# Side-chain swaps in a minibinder against an IS200-like transposase domain

The site on this bacterial Transposase IS200-like domain-containing protein poses a mixed chemical problem. Aromatic and aliphatic side chains lie among histidines, amides and charges of both signs, so a binder must cover nonpolar surface without stranding polar groups away from water. All structures and binding effects described here are computed predictions, not measurements.

Target sequence: MNTKTRYNPDKHHRRTIRMCGYDYAQEGLYFVTVCCRDRACLFGEIVDGEMILNPAGRMVEKCWLDIPKHFPHAVLHDYIIMPNHVHGIIELTDVVAGATNVRAKNFSPLQFRSPSKTIGSIVRGFKIGVTKWMRQNTDTFPVWQRNYYEHIIRNAESYGNIAEYIITNTARWQDDNLYIRINT

Starting minibinder, 64 residues: SSLEQLYYEFHHQIIMNKGKNSKEWLEEQRKKAKKLYEESGGDKESKKIFKDVEKLVEKYLKKQ

Backbone model:
């Protein structure tokens, strides 16, 4: 049986226990929203309730999916690339969790990234990668609103609600059209 | 801006609670947004954000 439930009290609780003796103030699940400047729809459009990524949107998705390559303690959960923003769940784990840690990013071959393990550093690294591509391939600058928005996910109910929101975000527009006609 | 920050924090809370936030909490957010909107001087951008907050408040009050 394959379940869509990604919040597992045994897994997340045992994750901390598995790393006994370590104080990881940054561990946890984070709901993140990153917005384009002026709410500009840079990444594509929604057609019939479906998100259609343009080349910039596909690059944004690539940069998002590359986060664990640059930040080995980051585990990606559900995410969505919308025309003018990104939503996602990022899990920060114990970096000492195993010999499989990838440290190429931690050797800072580029000086534009923070060496910190915080969610803020991860989001900044993601934004920088997208901005670099946009400067090389478009006339768009700046790309992002200066700030981003995050919230620590503290229980299974909130996690489920956020994940459902992300998964159904574009399908919800199509369903809303049908439901409006039916549920008036 | 402070109003924009309130909007996104508000939106996150709605998502996390699946819109089951109390009527009292929803009205409190509307009041906070109105105050911040008035403090901003009421420019066009702030007016749009304030209207977005009001729309969300009304949407979720109806679900109560």
């Amino acid at each position: 049986m394959n379940t869509k439930t990604r919040y597992n009290p045994d897994k997340h609780h045992r994750r901390t226990i598995r790393m006994c003796g370590y104080d990881y103030a940054q561990e946890g699940l984070y709901f993140v929203t990153v917005c384009c400047r002026d709410r500009a729809c840079l990444f594509g459009e929604i057609v019939d309730g479906e998100m259609i990524l343009n080349p910039a949107g596909r690059m944004v998705e690539k940069c998002w999916l590359d986060i664990p390559k640059h930040f080995p303690h980051a585990v990606l959960h559900d995410y969505i690339i919308m025309p003018n923003h990104v939503h996602g769940i990022i899990e920060l784990t114990d970096v000492v969790a195993g010999a499989t840690n990838v440290r190429a990013k931690n050797f800072s071959p580029l000086q534009f990234r923070s060496p910190s393990k915080t969610i803020g550093s991860i989001v900044r690294g993601f934004k920088i990668g997208v901005t670099k591509w946009m400067r090389q391939n478009t006339d768009t600058f700046p790309v992002w609103q200066r700030n981003y928005y995050e919230h620590i996910i503290r229980n299974a109910e909130s996690y489920g609600n956020i994940a459902e929101y992300i998964i159904t975000n574009t399908a919800r527009w199509q369903d809303d059209n049908l439901y409006i006609r039916i549920n008036t | 801006s402070s109003l924009e920050q309130l909007y996104y924090e508000f939106h996150h809370q709605i998502i996390m609670n699946k819109g089951k936030n109390s009527k009292e909490w929803l009205e409190e957010q509307r009041k906070k947004a109105k105050k911040l909107y008035e403090e901003s001087g009421g420019d066009k951008e702030s007016k749009k954000i304030f209207k977005d907050v009001e729309k969300l408040v009304e949407k979720y009050l109806k679900k109560q």

The binder initially engages mainly through helix 1, where Tyr8, His12, Ile15 and Met16 rest against the target and Glu4 forms a hydrogen bond. Lys18 in the following loop and Asp52 in helix 3 add salt bridges. Each design is made from, and compared with, the best design so far.

## H11R

H11R is predicted to destabilize the complex greatly. His11, in binder helix 1, only grazes target Tyr165, and with arginine there the binder cannot be placed reliably. Losing so marginal a contact does not explain so large an effect. The swap is dropped.

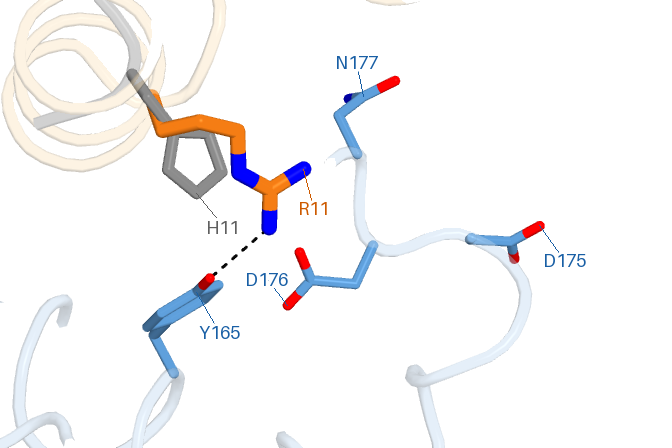
H11R near target Tyr165, Asp175, Asp176 and Asn177, with the old side chain gray, the new one orange and target residues blue. Here and below, any dashes link polar atoms that lie close in one sampled model; the text counts only contacts that most of the models share.

## K48R

K48R leaves predicted stability essentially unchanged. Lys48, in binder helix 3, has no lasting target contact, while arginine sits near the similarly positive target Arg39. That proximity offers no attraction but apparently costs little. Lys48 stays.

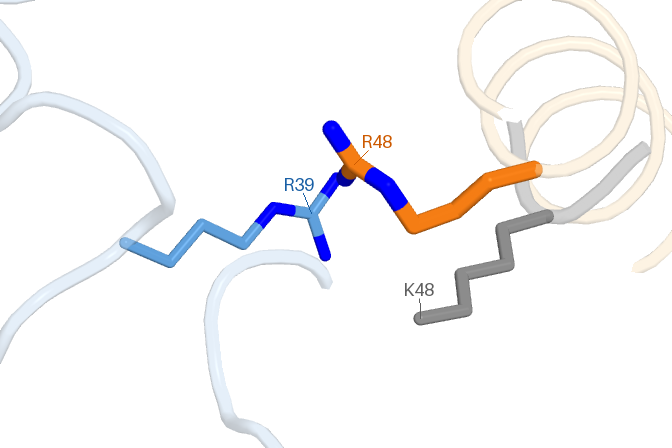
K48R beside target Arg39.

## M16S

The M16S design is expected to be a weaker binder. In binder helix 1, Met16 lies against target His151 and Ile162 and has a backbone hydrogen bond with target Asn161. The serine variant has no dependable binding geometry, possibly because a small hydroxyl suits this partly nonpolar patch poorly. It is not kept.

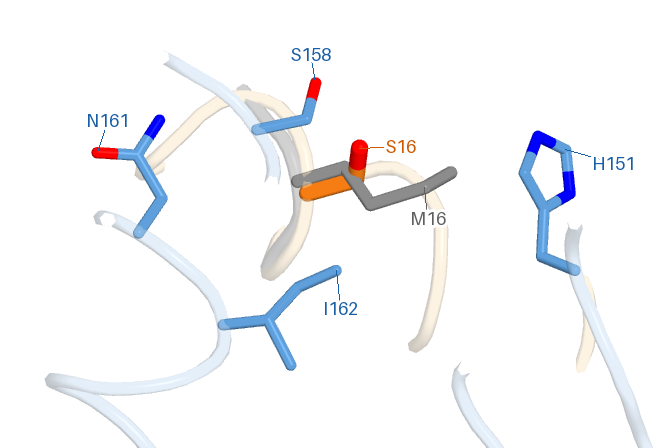
M16S laid onto the earlier design's pose, with target His151, Ser158, Asn161 and Ile162.

## Q29N

With Q29N, expected binding stays about the same. Neither amide makes a persistent target contact from binder helix 2, so shortening the side chain plausibly goes unnoticed at the interface. Gln29 remains.

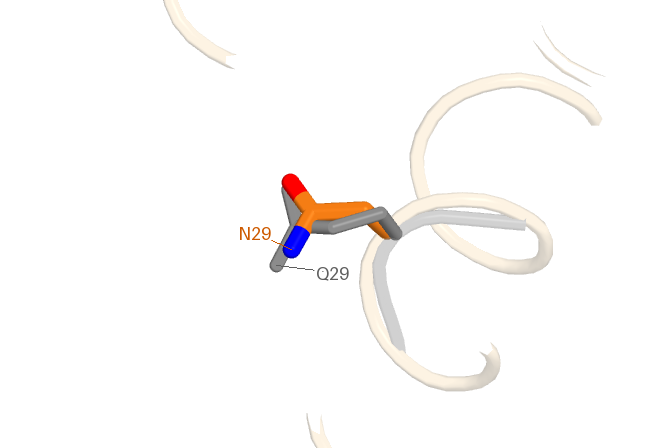
Q29N, with no target residue close enough to draw.

## M16A

M16A is predicted neither to stabilize nor to destabilize the complex appreciably. Binder Ala16 preserves methionine's contacts with target His151 and Ile162 and the backbone hydrogen bond with Asn161. Set beside the serine result, this suggests that nonpolar character or helix propensity matters more here than length. The starting sequence remains the best design so far.

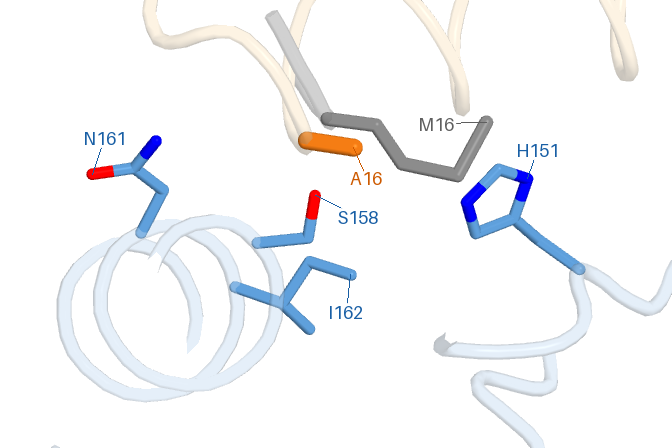
M16A among target His151, Ser158, Asn161 and Ile162.

## I15L/M16K/K18N

Together, I15L/M16K/K18N are predicted to destabilize the complex. Beforehand, binder Ile15 nestles against target Phe31, Ile162 and Tyr165, next to the patch under binder Met16. Binder Lys18 lies along target Asn161 and pairs with Glu164.

The variant's placement is uncertain. Altered branching, a charge on nonpolar surface and a lost salt bridge could each contribute, and none of the swaps is retained.

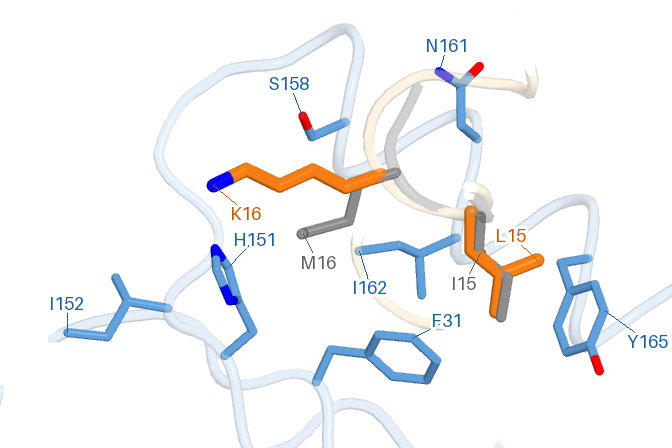
I15L and M16K laid onto the earlier design's pose, near target Phe31, His151, Ile162 and Tyr165.

## E4H/I15E/N17M

A much weaker binder is expected from E4H/I15E/N17M, all in helix 1. Binder Glu4 originally hydrogen-bonds to target Gln145, and binder Asn17 brushes target Asn161. No trustworthy arrangement emerges after the swaps. Putting a carboxylate into the hydrophobic seat of binder Ile15 is a plausible cost, although it is not tested alone. The design is set aside.

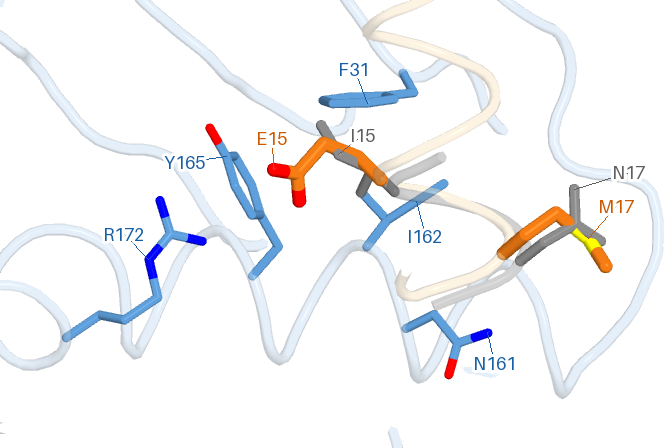
I15E and N17M laid onto the earlier design's pose, with target Phe31, Asn161, Ile162, Tyr165 and Arg172.

## H12V/I15T/K18S

H12V/I15T/K18S is predicted to destabilize the complex severely. Binder His12 fits against target Phe31, Tyr149 and Glu150 and hydrogen-bonds to Thr33. Valine offers neither a ring nor a polar side chain, threonine makes position 15 less hydrophobic, and serine cannot form the salt bridge to target Glu164. These remain candidate causes, since the variant's contacts cannot be assigned. The swaps are discarded.

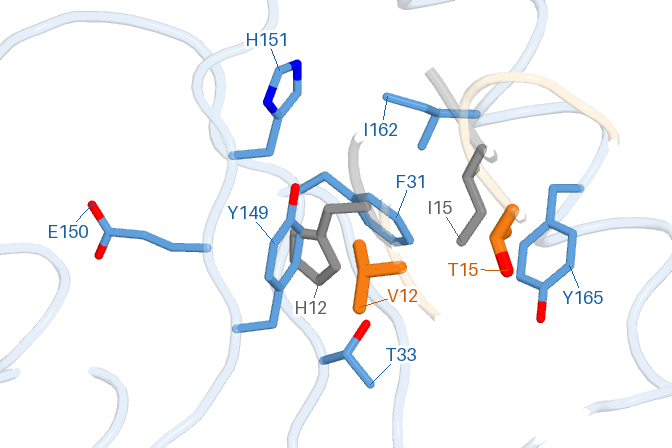
H12V and I15T near target Phe31, Thr33, Tyr149, Ile162 and Tyr165.

## H11R/M16A/I49N

The H11R/M16A/I49N design is expected to be a stronger binder. Where binder His11 only skimmed target Tyr165, Arg11 hydrogen-bonds to it, forms a salt bridge with target Asp176 and leans on target Leu178. Arginine's long stem and charged tip suit such mixed surroundings. Binder Ala16 keeps contact with target Ile162 and the backbone bond with Asn161. Position 49, in binder helix 3, has no regular target partner before or after.

Alone, H11R is strongly unfavorable and M16A neutral, while I49N is untested, so no single swap earns the credit. The accompanying changes may let the binder settle where arginine can reach its partners. All three carry forward in the best design so far.

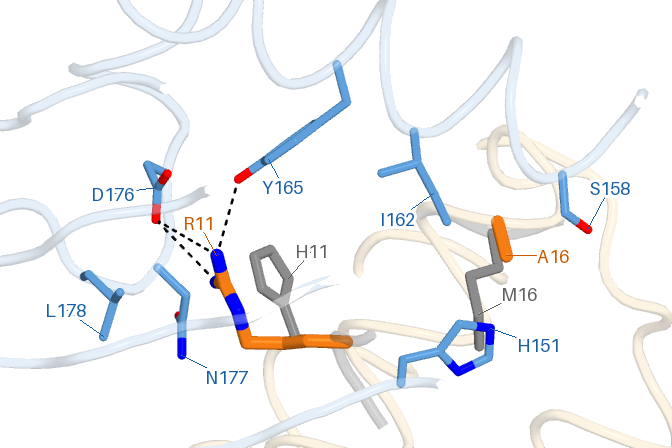
M16A and H11R with target His151, Ile162, Tyr165, Asp176 and Leu178.

## Y7I

Y7I is expected to give a far weaker binder. Tyr7, in binder helix 1, makes only glancing contact with target Arg39, Asn177 and Leu178, yet the isoleucine variant lacks a well-defined bound position. Those light contacts hardly explain the loss, though tyrosine's reach or hydroxyl may matter. Tyr7 is retained.

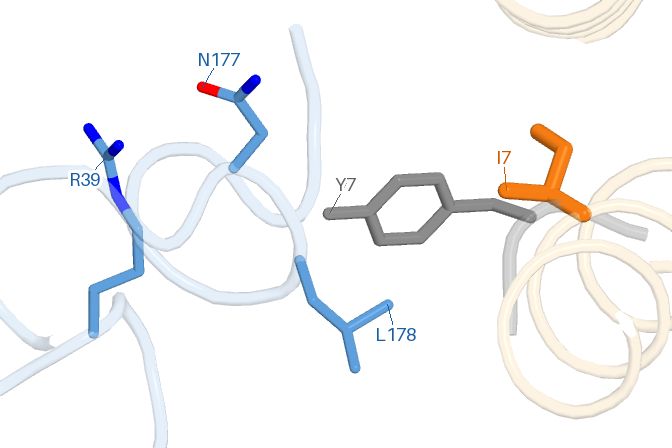
Y7I near target Arg39, Asn177 and Leu178.

## Y8L/H12V/D52E

A large destabilization is predicted for Y8L/H12V/D52E. Before the swaps, binder Tyr8 rests on target Cys35 and Tyr149, binder His12 bonds to target Thr33 amid Phe31, Tyr149, Glu150 and His151, and binder Asp52 pairs with target Arg39.

The new interface is unresolved. Removing two rings and lengthening the acid could all disturb the fit. Both designs containing H12V fare very poorly, but neither isolates it. Nothing carries forward.

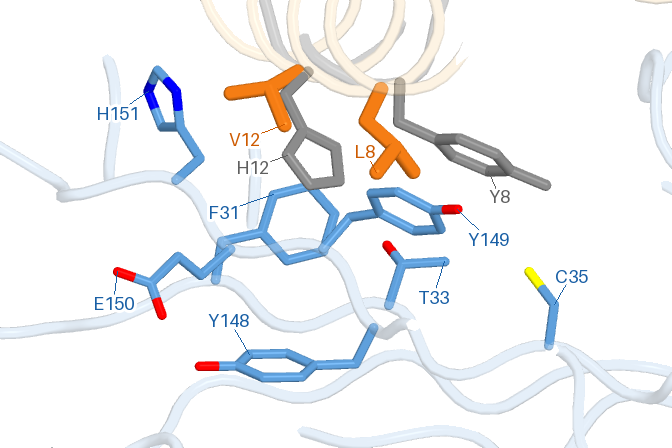
H12V and Y8L laid onto the earlier design's pose, near target Phe31, Thr33, Cys35 and Tyr149.

## V57A

V57A is predicted to stabilize the complex. Neither valine nor alanine consistently touches the target from this position in binder helix 3, so contacts do not explain the gain. Alanine's greater helix propensity or a change in internal packing might be responsible. The swap joins the best design so far.

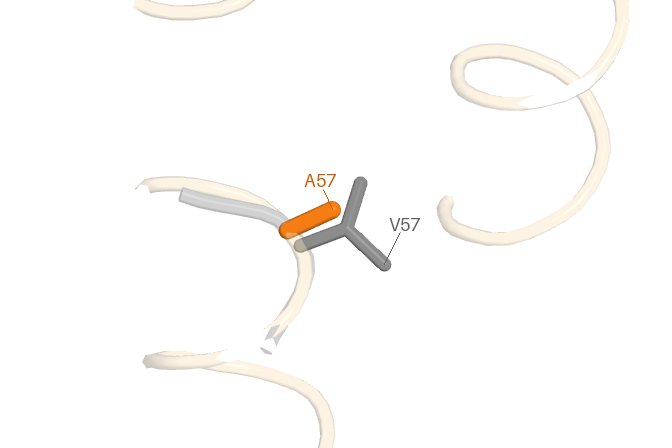
V57A, with no target residue near enough to show.

## K18G

With K18G, the design is expected to be a much stronger binder. The binder loop gives up lysine's salt bridge to target Glu164, and its contact with target Asn161 becomes faint. Elsewhere, binder Asp52 gains a backbone hydrogen bond with target Asn177.

Glycine permits backbone angles that other residues disfavor, and it may relax the loop so that the helices sit better. That benefit would have to outweigh the lost ion pair. Gly18 is carried forward.

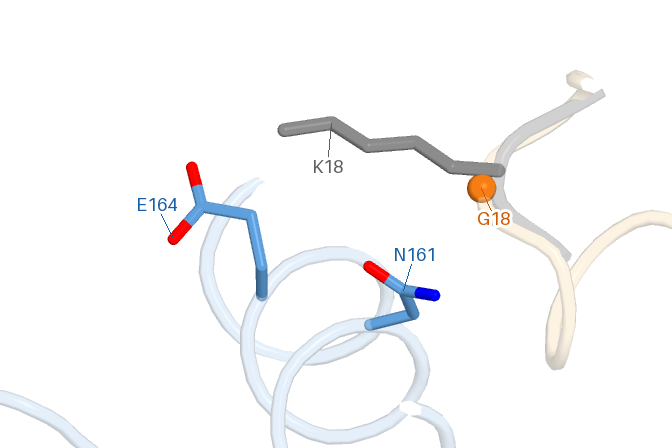
K18G beside target Asn161 and Glu164.

## F50L

F50L is predicted to destabilize the complex. Position 50, in binder helix 3, has no sustained target contact with either side chain, so the interface offers no direct explanation. The larger ring may support the binder's own fold. Phe50 stays.

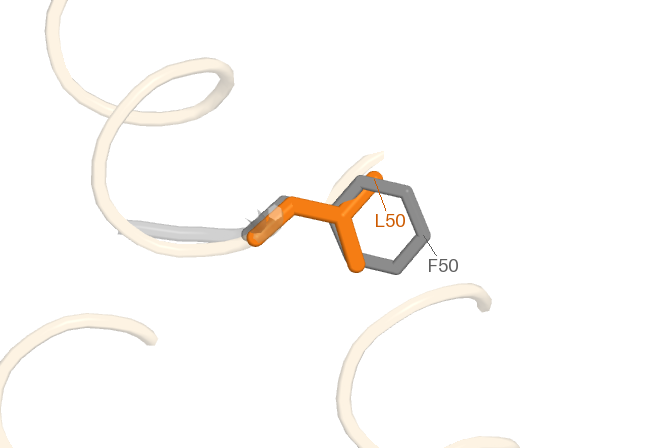
F50L, with no target residue within drawing range.

## Q13E

Expected binding is about the same after Q13E. Gln13, in binder helix 1, lightly touches target His151, and glutamate also just reaches target Arg154 without forming a salt bridge. Binder Glu4 gains a hydrogen bond to target Asn147, with no evident net benefit. The swap is not adopted.

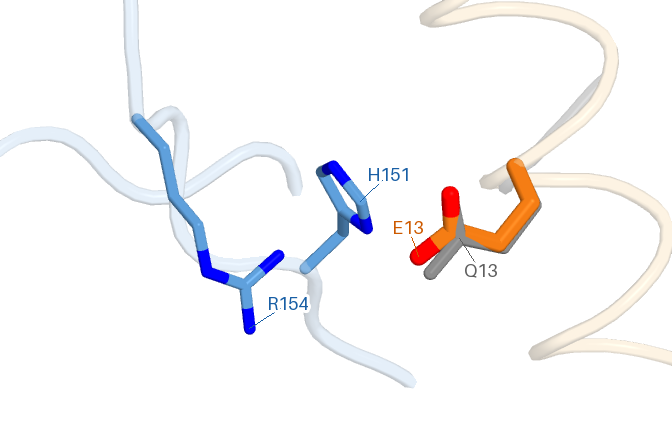
Q13E near target His151 and Arg154.

## Q5E

Q5E makes no appreciable difference to predicted stability. Glutamine and glutamate both lie against target Tyr149 from binder helix 1, suggesting that their shared shape matters more than charge. The bond from binder Glu4 to target Asn147 appears again without a clear advantage. Gln5 is kept.

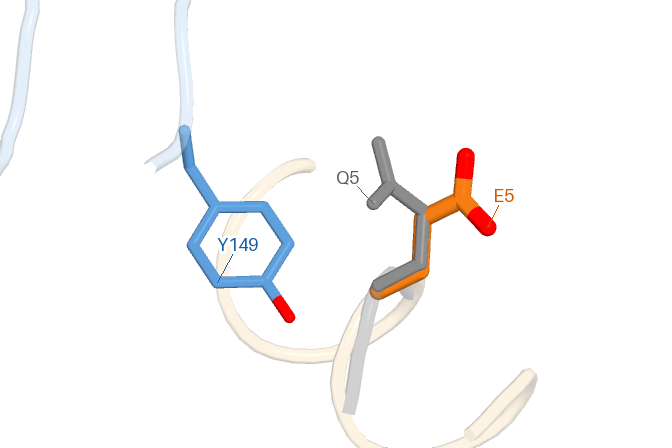
Q5E against target Tyr149.

## The resulting design

The best design overall carries H11R/M16A/K18G/I49N/V57A. It is expected to be a much stronger binder than the starting design, and its interface is modelled with confidence.

Final sequence: SSLEQLYYEFRHQIIANGGKNSKEWLEEQRKKAKKLYEESGGDKESKKNFKDVEKLAEKYLKKQ

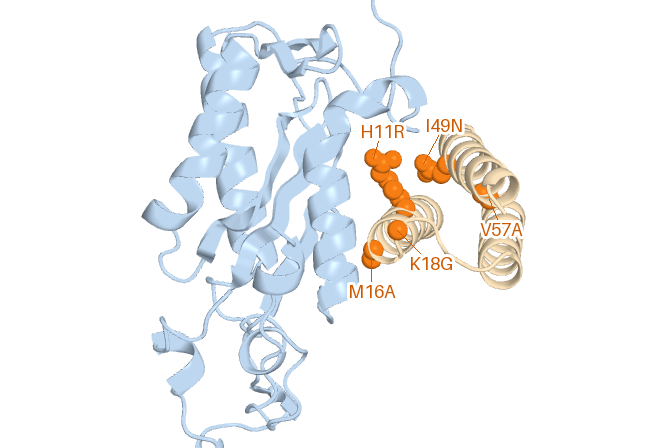
The whole final complex, with the target pale blue, the binder pale orange and side chains that differ from the start as orange spheres.

## What this target wants from a binder

The predictions favor a helix 1 face that combines rings with nonpolar side chains. Binder Tyr8 covers target Thr33, Cys35 and Tyr149, while binder His12 adds ring packing and a hydrogen bond to target Thr33. Binder Ile15 meets target Phe31, Ile162 and Tyr165. Every design replacing these residues fares worse, although always with other swaps present. Binder position 16 accepts methionine or alanine, whereas serine is disfavored.

Polar contacts surround this core. Binder Glu4 hydrogen-bonds to target Gln145 and Tyr149, and binder Tyr7 to target Asn177. Binder Arg11 engages target Tyr165 and Asp176, but is favored only in designs that also carry Ala16 and Asn49. From helix 3, binder Asp52 pairs with target Arg39, binder Lys55 and Leu56 rest on target Asn177, and binder Lys59 bonds to the backbone of target Asp175.

Within the binder, the predictions also favor glycine at 18, alanine at 57 and phenylalanine at 50, probably for conformational reasons. They argue against trading Tyr7 for isoleucine and, less directly, against removing the rings at 8 and 12 or placing polar or charged groups at 15 and 16.